# Designing a minibinder against a Proteus HicA family toxin

The target is a type II toxin-antitoxin system HicA family toxin from Proteus.

Target sequence: MFFKKLSPLTHKELIYGLKSLGFSLNRTKGSHEQWVKVSGGGKWVVTVDGHHSPFSRDLIKSMAKQAGVKAKNFHALCKGVVRASEILTEELGK

Starting minibinder sequence: QSPRFVTIYDENTGDYYVFLFPKSKEKLIKEYIQELLEKNPDLDDLPEGEAKRFFRKNPELRKAQKEFVKEQEKHEEDFGKEGQEYLKEIRRIL

This is the structural model for those sequences.
Amino acid sequence: MFFKKLSPLTHKELIYGLKSLGFSLNRTKGSHEQWVKVSGGGKWVVTVDGHHSPFSRDLIKSMAKQAGVKAKNFHALCKGVVRASEILTEELGK
Amino acid sequence: QSPRFVTIYDENTGDYYVFLFPKSKEKLIKEYIQELLEKNPDLDDLPEGEAKRFFRKNPELRKAQKEFVKEQEKHEEDFGKEGQEYLKEIRRIL
């Protein structure tokens, strides 16, 4: 296939994406997880509810916003079809 | 460096697609994608021969894509399984 289709994200795929961006698990309460990244003078917090896996487009959009990444790029990263360095370069190229 | 992929939204199905490409050829790739979407809205049914014909008509792009894929393979551990498979698929079409 010339284009690679982005299927819904499993919890494992989402966590792969967050770790690739430098997030670490800060706390868990039941199925609710808080992933945190501290970079520069800022703090990024992504909330993940494992009960909603596989994650739909709206939830991916919400988590991408919390991660500071465009939804389409975040989805591609989580699927493992692009590298985090390519995402960060694009976001910083503004 | 610059972003090396494009994301495509198929509004008929709600699916996202990714294509990995060299930034230096971004204009050509985006023009091709726009023409393709106007002719064939069902990206899941896109014939493999269409991609091969596109590269045959654009030898500078084909050469650039081969070099890009080879460079991405140096960092294959930064991709997930789907990304590694996708790089192999791109190389096969070239």
């Amino acid at each position: 296939m010339f284009f690679k289709k982005l299927s819904p994200l499993t919890h494992k795929e989402l966590i792969y994406g967050l770790k690739s961006l430098g997030f670490s698990l800060n706390r868990t309460k039941g199925s609710h997880e808080q992933w945190v990244k501290v970079s520069g003078g800022g703090k990024w917090v992504v909330t993940v509810d494992g009960h909603h896996s596989p994650f739909s487009r709206d939830l991916i959009k919400s988590m991408a916003k919390q991660a500071g990444v465009k939804a389409k790029n975040f989805h591609a990263l989580c699927k493992g079809v692009v590298r985090a360095s390519e995402i960060l370069t694009e976001e910083l190229g503004k | 460096q610059s972003p090396r992929f494009v994301t495509i939204y198929d509004e008929n199905t709600g699916d996202y697609y990714v294509f990995l490409f060299p930034k230096s050829k971004e204009k050509l790739i985006k023009e091709y994608i726009q023409e393709l979407l106007e002719k064939n809205p069902d990206l899941d049914d896109l014939p493999e021969g269409e991609a091969k014909r596109f590269f045959r008509k654009n030898p500078e792009l084909r050469k650039a894509q081969k070099e890009f894929v080879k460079e991405q393979e140096k960092h294959e551990e930064d991709f997930g399984k789907e990304g590694q498979e996708y790089l192999k698929e791109i190389r096969r079409i070239l």

All structures and effects on binding described here are computed predictions, presumably reasonable ones, and none has been measured.

1. Changing T to S at position 7 and F to Y at position 79 probably improves binding. In the binder's first strand, S7 keeps the contact with target K72 and adds hydrogen bonds to target K72 and N73. The loop residue Y79 still rests against target V81 and R83 but leaves V82. The new hydrogen bonds may explain the gain, although neither change is tested alone. Both are carried forward.

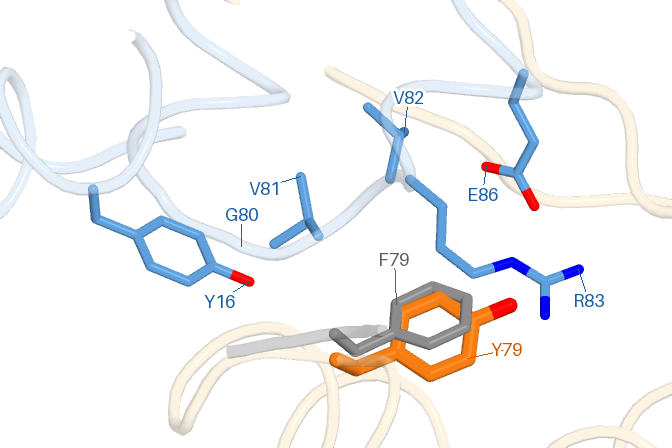
F to Y at position 79, with the old side chain in gray, the new one in orange, and target Y16, G80, V81, V82, R83 and E86 in blue. Throughout, dashed lines are the polar contacts of just the one model drawn; the discussion ignores those that don't recur across predictions.

2. If E is changed to K at position 89, the binder is predicted to bind worse. This residue in the fourth helix moves from target F2 to target M1, while binder F5 loses touch with target E86 and E90. The target's N-terminal segment carries K4 and K5, so another positive charge may be unwelcome nearby. The change is dropped.

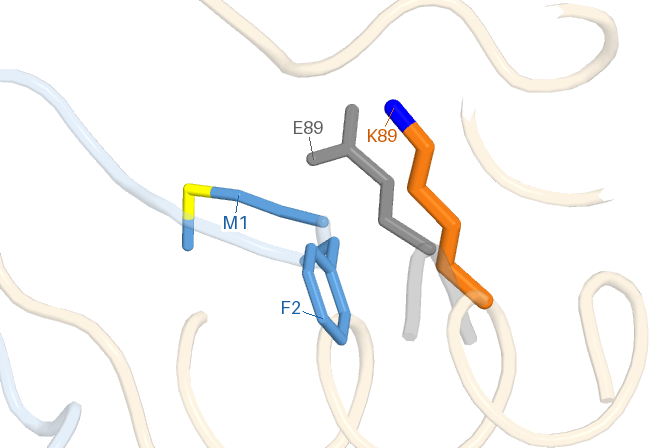
E to K at position 89, with target M1 and F2.

3. When it comes to G to M at position 80, predicted binding gets far worse. The binder's loop glycine forms a backbone hydrogen bond with the target's own G80, and the mutant cannot be placed reliably on the target. Such a close approach of two backbones probably depends on glycine's small size or its freedom to bend. The binder keeps G80.

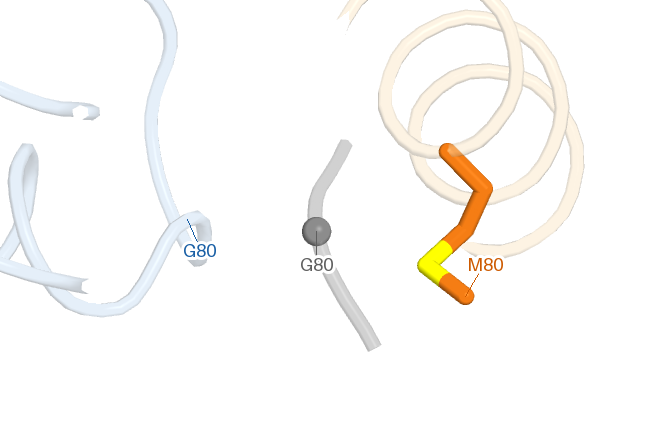
G to M at position 80, laid onto the earlier design's pose, with target G80.

4. Against the best design so far, Q to F at position 65 likely wins on binding. Neither side chain makes a lasting contact with the target from this site in the third helix, and the only addition elsewhere is binder E82 touching target K4. The contacts do not explain the gain well, though phenylalanine might improve the binder's internal packing. F65 is carried forward.

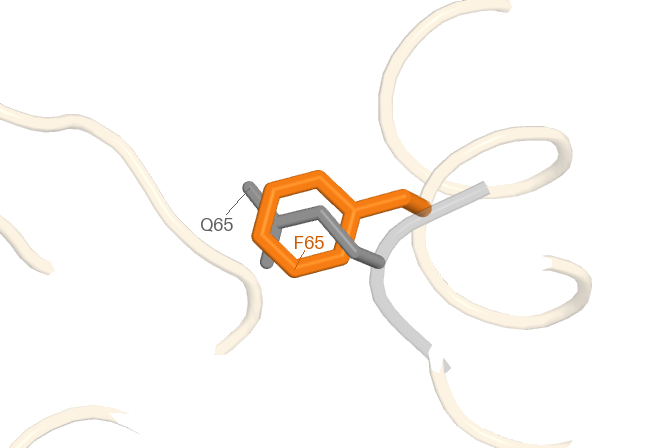
Q to F at position 65, with no target residue close enough to be drawn.

5. Changing Y to L at position 16, L to V at position 46 and D to E at position 78 probably impairs binding severely. In the second strand, L16 keeps tyrosine's contacts with target L6, K72 and H75. The loop residue V46 trades target M1 for F2, and E78 in the third helix retains the salt bridge to target R83 while adding a hydrogen bond to target S85. These local effects look mild, but binder P3 and F5 both lose contact with target E86. No single change can be blamed from this mutant, and all are dropped.

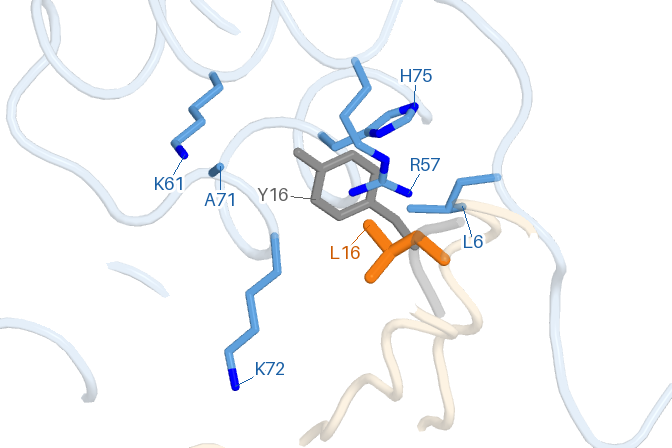
Y to L at position 16, with target L6, R57, K61, A71, K72 and H75.

6. If Y is changed to F at position 17, E to P at position 50 and G to F at position 83, the binder is expected to bind far worse. F17 preserves the strand's contacts with target F3 and K5, and position 50 stays off the interface. F83 sets a large ring against target V81 where glycine only grazed the surface, and hydrogen bonds from binder Q72 to target R83 and binder Y86 to target F2 disappear. Crowding at position 83 or a proline disturbing the second helix could be responsible. The mutant is set aside.

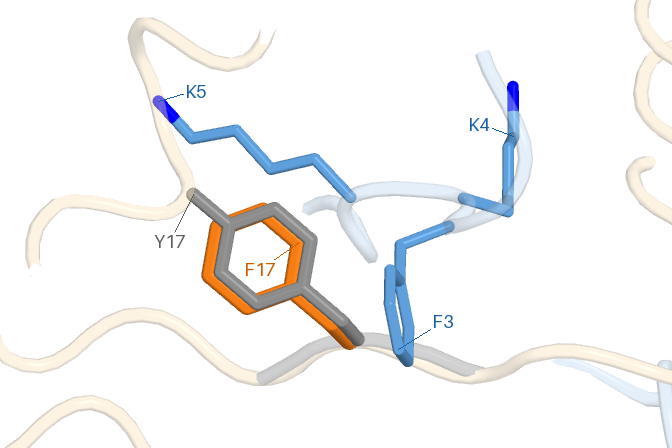
Y to F at position 17, with target F3, K4 and K5.

7. With S to Y at position 7, Y to N at position 16 and V to L at position 18, predicted binding gets much worse. The backbone pairing with the target survives, but binder Y7 loses the hydrogen bonds to target K72 and N73, N16 no longer reaches target K72 or H75, and L18 leaves target A76. Strand pairing apparently needs well-fitted side chains to support it. None of the changes is kept.

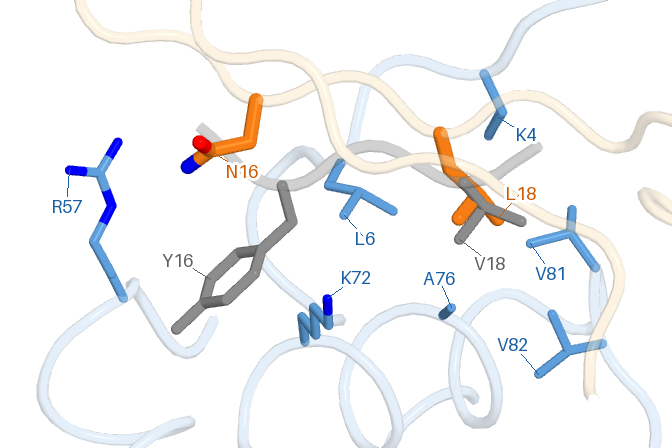
Y to N at position 16 and V to L at position 18, with target K4, L6, R57, K72, A76, V81 and V82.

8. Against the best design so far, the mutant with P to S at position 3, Y to E at position 16 and D to E at position 78 likely loses heavily on binding. E16 forms salt bridges with target R57 and K72, and E78 again reaches target S85. However, the binder shifts on the target, S3 only brushes target E86, and binder F5 separates from target E86, I87 and E90. The new charge pairs seem not to make up for the lost packing, and the changes are discarded.

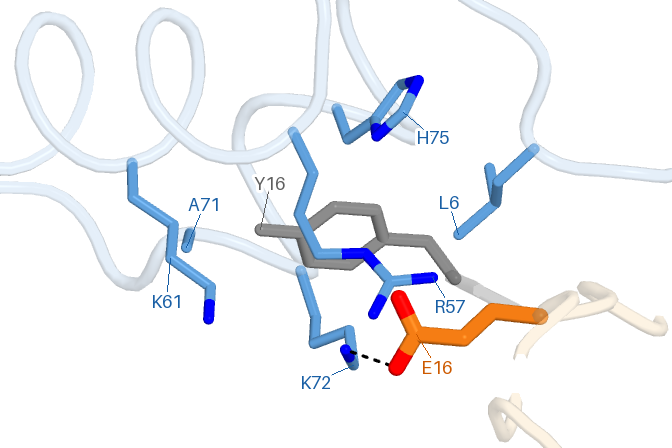
Y to E at position 16, with target L6, R57, K61, A71, K72 and H75.

9. Changing only Y to L at position 16 probably impairs binding severely. Leucine keeps the backbone hydrogen bond to target L6 and still touches target K72, but it misses target H75. Binder P3 and F5 again lose target E86, and F5 also loses target I87. In this sequence, the larger tyrosine may help hold the binder's sheet where its first strand can reach the target. Binder Y16 stays.

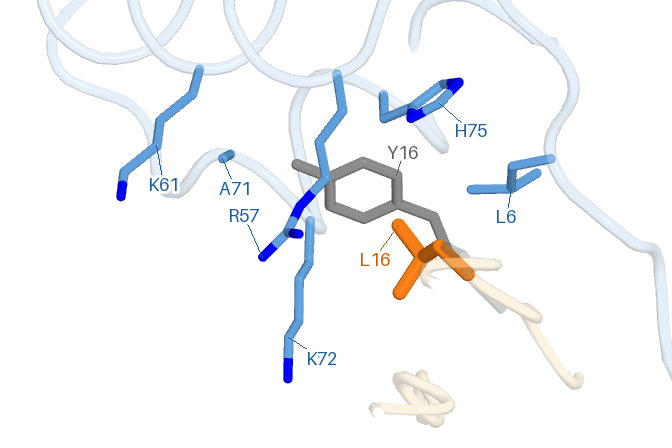
Y to L at position 16, shown with target L6, R57, K61, A71, K72 and H75.

10. If S is changed to V at position 7, Y to E at position 9 and I to S at position 93, the binder is predicted to bind better. V7 lies against target K72 without serine's hydrogen bonds, so those bonds are evidently dispensable. E9 gives up tyrosine's contacts with target R57, and S93, at the end of the fourth helix, skims target M1. Elsewhere, the backbones of binder G14 and G83 gain hydrogen bonds to target R57 and G80, respectively. Valine's preference for strands and glutamate's charge near a basic surface may both help, but their shares cannot be separated. All three changes are carried forward.

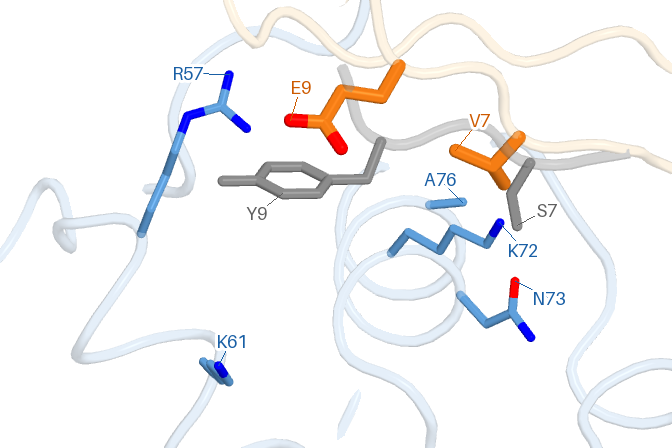
S to V at position 7 and Y to E at position 9, with target R57, K61, K72, N73 and A76.

11. When Y to L at position 16 is made in this new background, predicted binding stays about where it was. Leucine keeps the contacts with target L6, K72 and H75, binder F5 holds on to its partners, and binder E9 gains a salt bridge to target K72. The same change is very costly in mutant 9, so the changes at positions 7, 9 and 93, taken together, appear to remove the need for tyrosine. With no clear gain, the best design so far is unchanged.

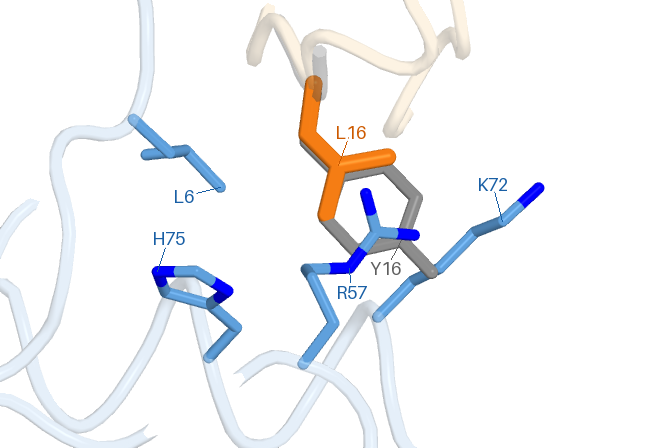
Y to L at position 16, with target L6, R57, K72 and H75.

12. Against the best design so far, the combination of F to Q at position 5, I to K at position 8 and L to Y at position 43 likely loses badly on binding. Beforehand, binder F5 sits among target N73, V82, E86 and I87, while binder I8 and L43 flank target F3. Afterwards, no dependable arrangement of the complex emerges. Making both of these largely nonpolar patches more polar is a plausible cause. The mutant is discarded.

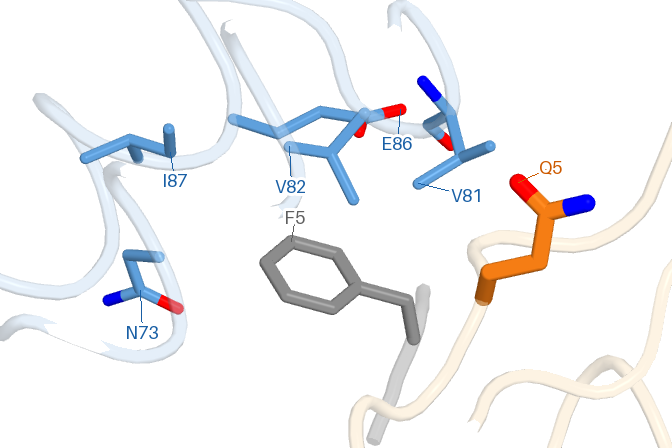
F to Q at position 5, with target N73, V81, V82, E86 and I87.

13. Changing Y to D at position 16, F to M at position 19 and H to E at position 75 probably impairs binding severely. In the parent, binder Y16 spans target L6, K72 and H75, binder F19 meets target F2 and F3, and binder H75 lightly touches target R83. The mutant has no trustworthy placement, so its contacts cannot be read. A short, charged aspartate beside target L6 and the loss of the ring at position 19 could each contribute. Nothing is carried forward.

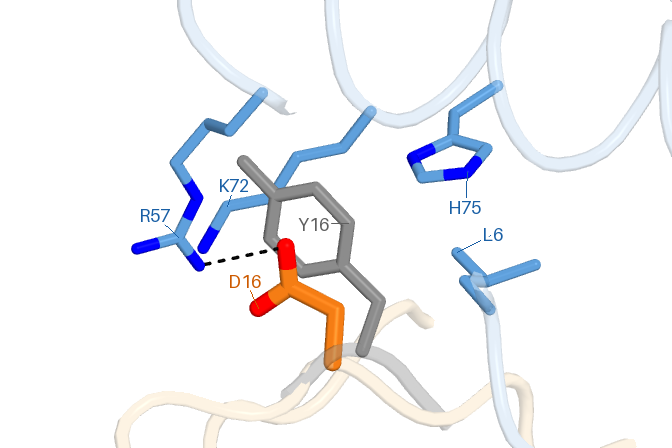
Y to D at position 16, with target L6, R57, K72 and H75.

14. If Y is changed to W at position 17, the binder is expected to bind about equally well. Both rings extend from the second strand to lie against target F3 and K5. The site seems to have room for a larger aromatic group without offering it any new partner. Y17 is retained.

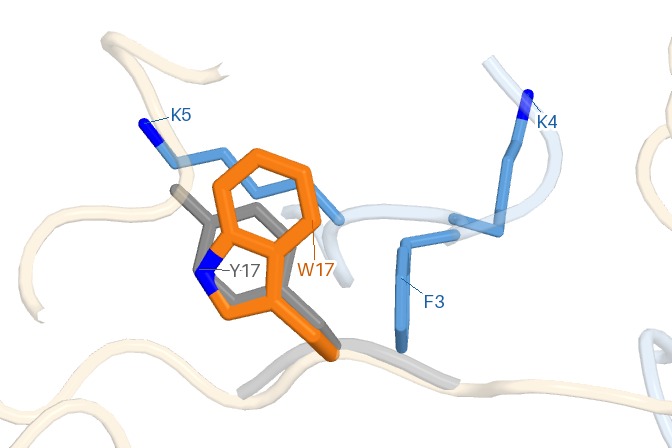
Y to W at position 17, with target F3, K4 and K5.

15. With V to Q at position 7, V to Y at position 18 and E to L at position 50, modelled binding gets far worse. Q7 hardly reaches target K72, and L50 remains off the interface. Y18 keeps valine's contacts and also leans on target K4, but binder Y16 loses target K72, F5 loses target E86, and D78 loses its salt bridge to target R83. A bulky ring at position 18 may wedge the surfaces apart, though it is not tested alone. The changes are dropped.

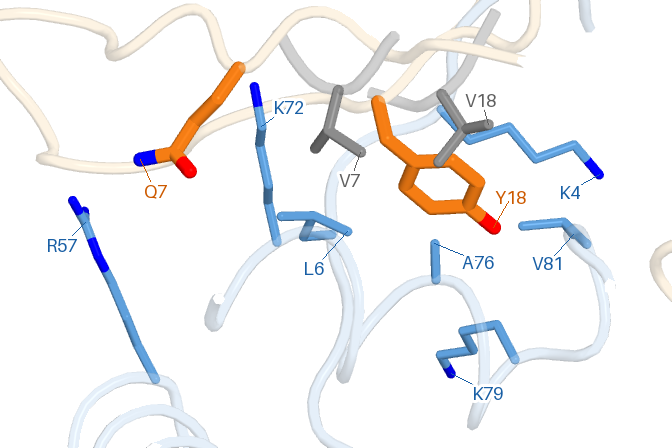
V to Y at position 18 and V to Q at position 7, with target K4, L6, R57, K72, A76, K79 and V81.

16. Against the best design so far, the mutant with Y to L at position 16, I to V at position 29 and Y to F at position 86 likely wins on binding. L16 keeps tyrosine's partners and adds target R57, which also forms a salt bridge with binder E9. V29, in the first helix, now touches target F2. F86, in the fourth helix, gives up a hydrogen bond to the backbone of target F2 but nestles among target F2, F3, K4 and V81. Binder L20 now pairs with that backbone, so removing the hydroxyl may let the strand pairing extend. The gain belongs to the three changes as a group, and all are carried forward.

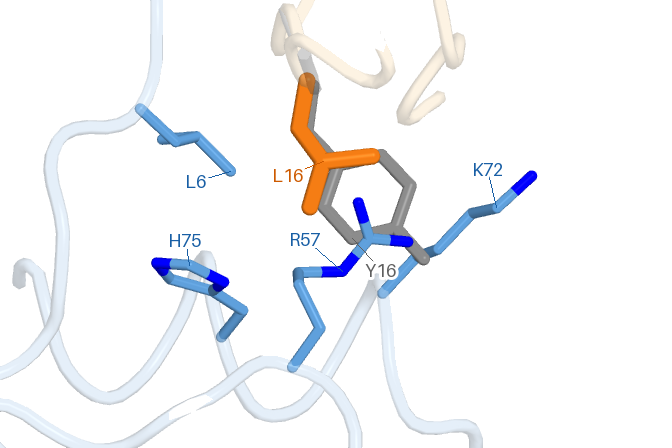
Y to L at position 16, shown with target L6, R57, K72 and H75.

17. Changing E to R at position 38 and K to R at position 66 probably makes little difference to binding. These sites in the first and third helices have no lasting target contact before or after, which may be why even a charge reversal is tolerated. Neither change is kept.

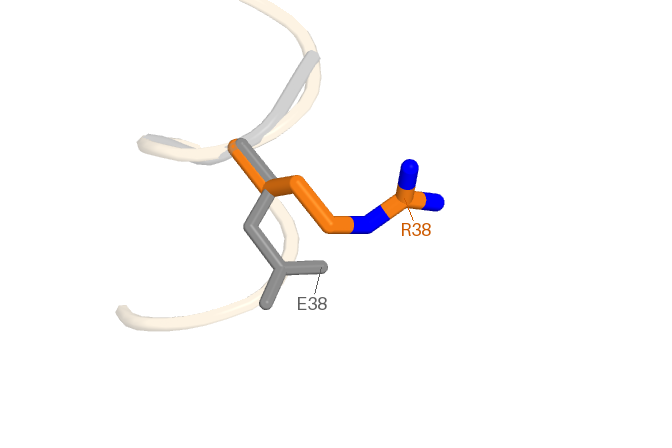
E to R at position 38, with no target residue near enough to be drawn.

18. If F is changed to L at position 19, A to V at position 51 and D to E at position 78, the binder is predicted to bind about equally well. L19 keeps target F3 but loses F2, while V51 in the second helix reaches both rings as well as target M1. E78 holds the salt bridge to target R83 and adds a hydrogen bond to target S85, and binder L16 leaves target H75. The larger side chain at position 51 may offset the smaller one at 19. The best design so far stands.

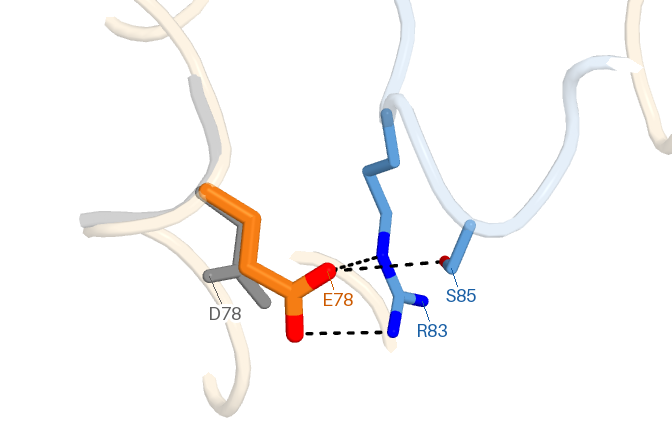
D to E at position 78, with target R83 and S85.

19. When it comes to F to R at position 5, Y to R at position 17 and I to V at position 90, predicted binding gets far worse. The original residues cover nonpolar surface, with F5 on target V82 and I87, Y17 on target F3 and the side chain of K5, and I90 on target F2. No reliable complex is obtained for the mutant. The arginines remove aromatic packing and bring positive charge toward a lysine-rich target, and either effect could be damaging. The changes are dropped.

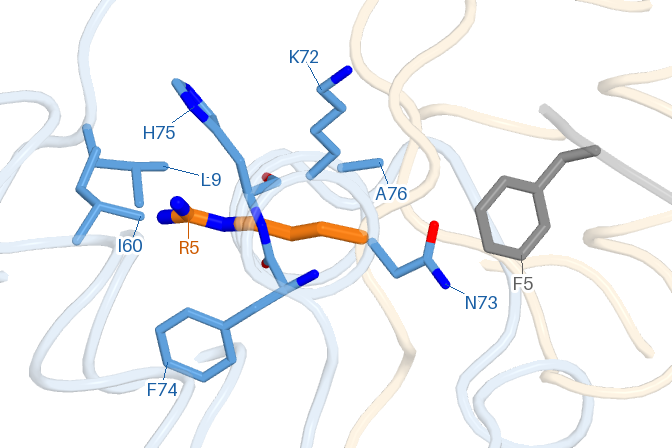
F to R at position 5, laid onto the earlier design's pose, with target L9, I60, K72, N73, F74, H75 and A76.

The best design overall is mutant 16, which is predicted to bind far better than the starting design and has a confidently modelled interface. It differs from the start by carrying V7, E9, L16, V29, F65, Y79, F86 and S93.

Final sequence: QSPRFVVIEDENTGDLYVFLFPKSKEKLVKEYIQELLEKNPDLDDLPEGEAKRFFRKNPELRKAFKEFVKEQEKHEEDYGKEGQEFLKEIRRSL

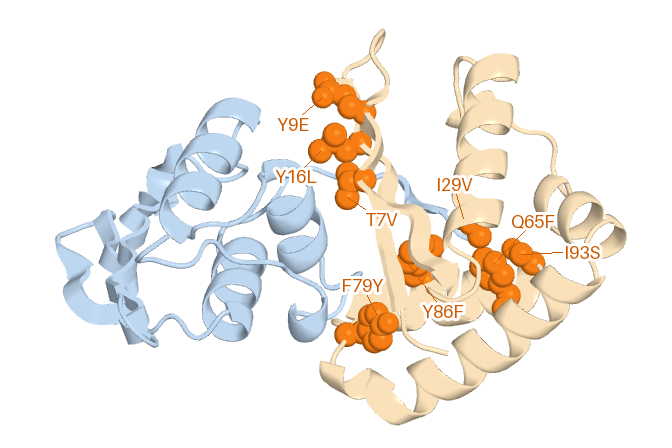
The final complex, with the target in pale blue, the binder in pale orange and the side chains that differ from the start as orange spheres.

The predictions favor a binder that pairs a strand with the target's N-terminal segment, joining the backbones of binder positions 16, 18 and 20 to target L6, K4 and F2. They also favor a hydrophobic enclosure for target F2 and F3, supplied here by binder residues including Y17, F19, V29, L43, F65 and F86. This enclosure allows some variation, accepting tryptophan at position 17, or leucine at 19 alongside valine at 51. Position 18 appears best served by a compact valine. Position 16 suits tyrosine or leucine, but leucine is tolerated only once V7, E9 and S93 are present.

Toward the target's C-terminus, the predictions favor phenylalanine at binder position 5, seated against target N73, V82, E86 and I87. Every mutant that loses its contact with target E86 is predicted to bind worse. Nearby, the favored design has an aromatic ring at position 79 against target V81 to R83, and glycines at 80 and 83 that let the backbones meet. Acidic binder residues complement the target's positive charges, with E9 at target R57, D15 and D44 at K5, D78 at R83, E82 at K79 and E89 at K4.

The clearest things to avoid are a large side chain at binder position 80 and a positive charge at 89, each tested alone. With less certainty, because the changes come in groups, the predictions also disfavor polar or charged replacements at positions 5, 8, 16 and 17, bulky rings at 18 and 83, and proline in the second helix. Added salt bridges or hydrogen bonds are not expected to help when the surrounding hydrophobic packing is lost.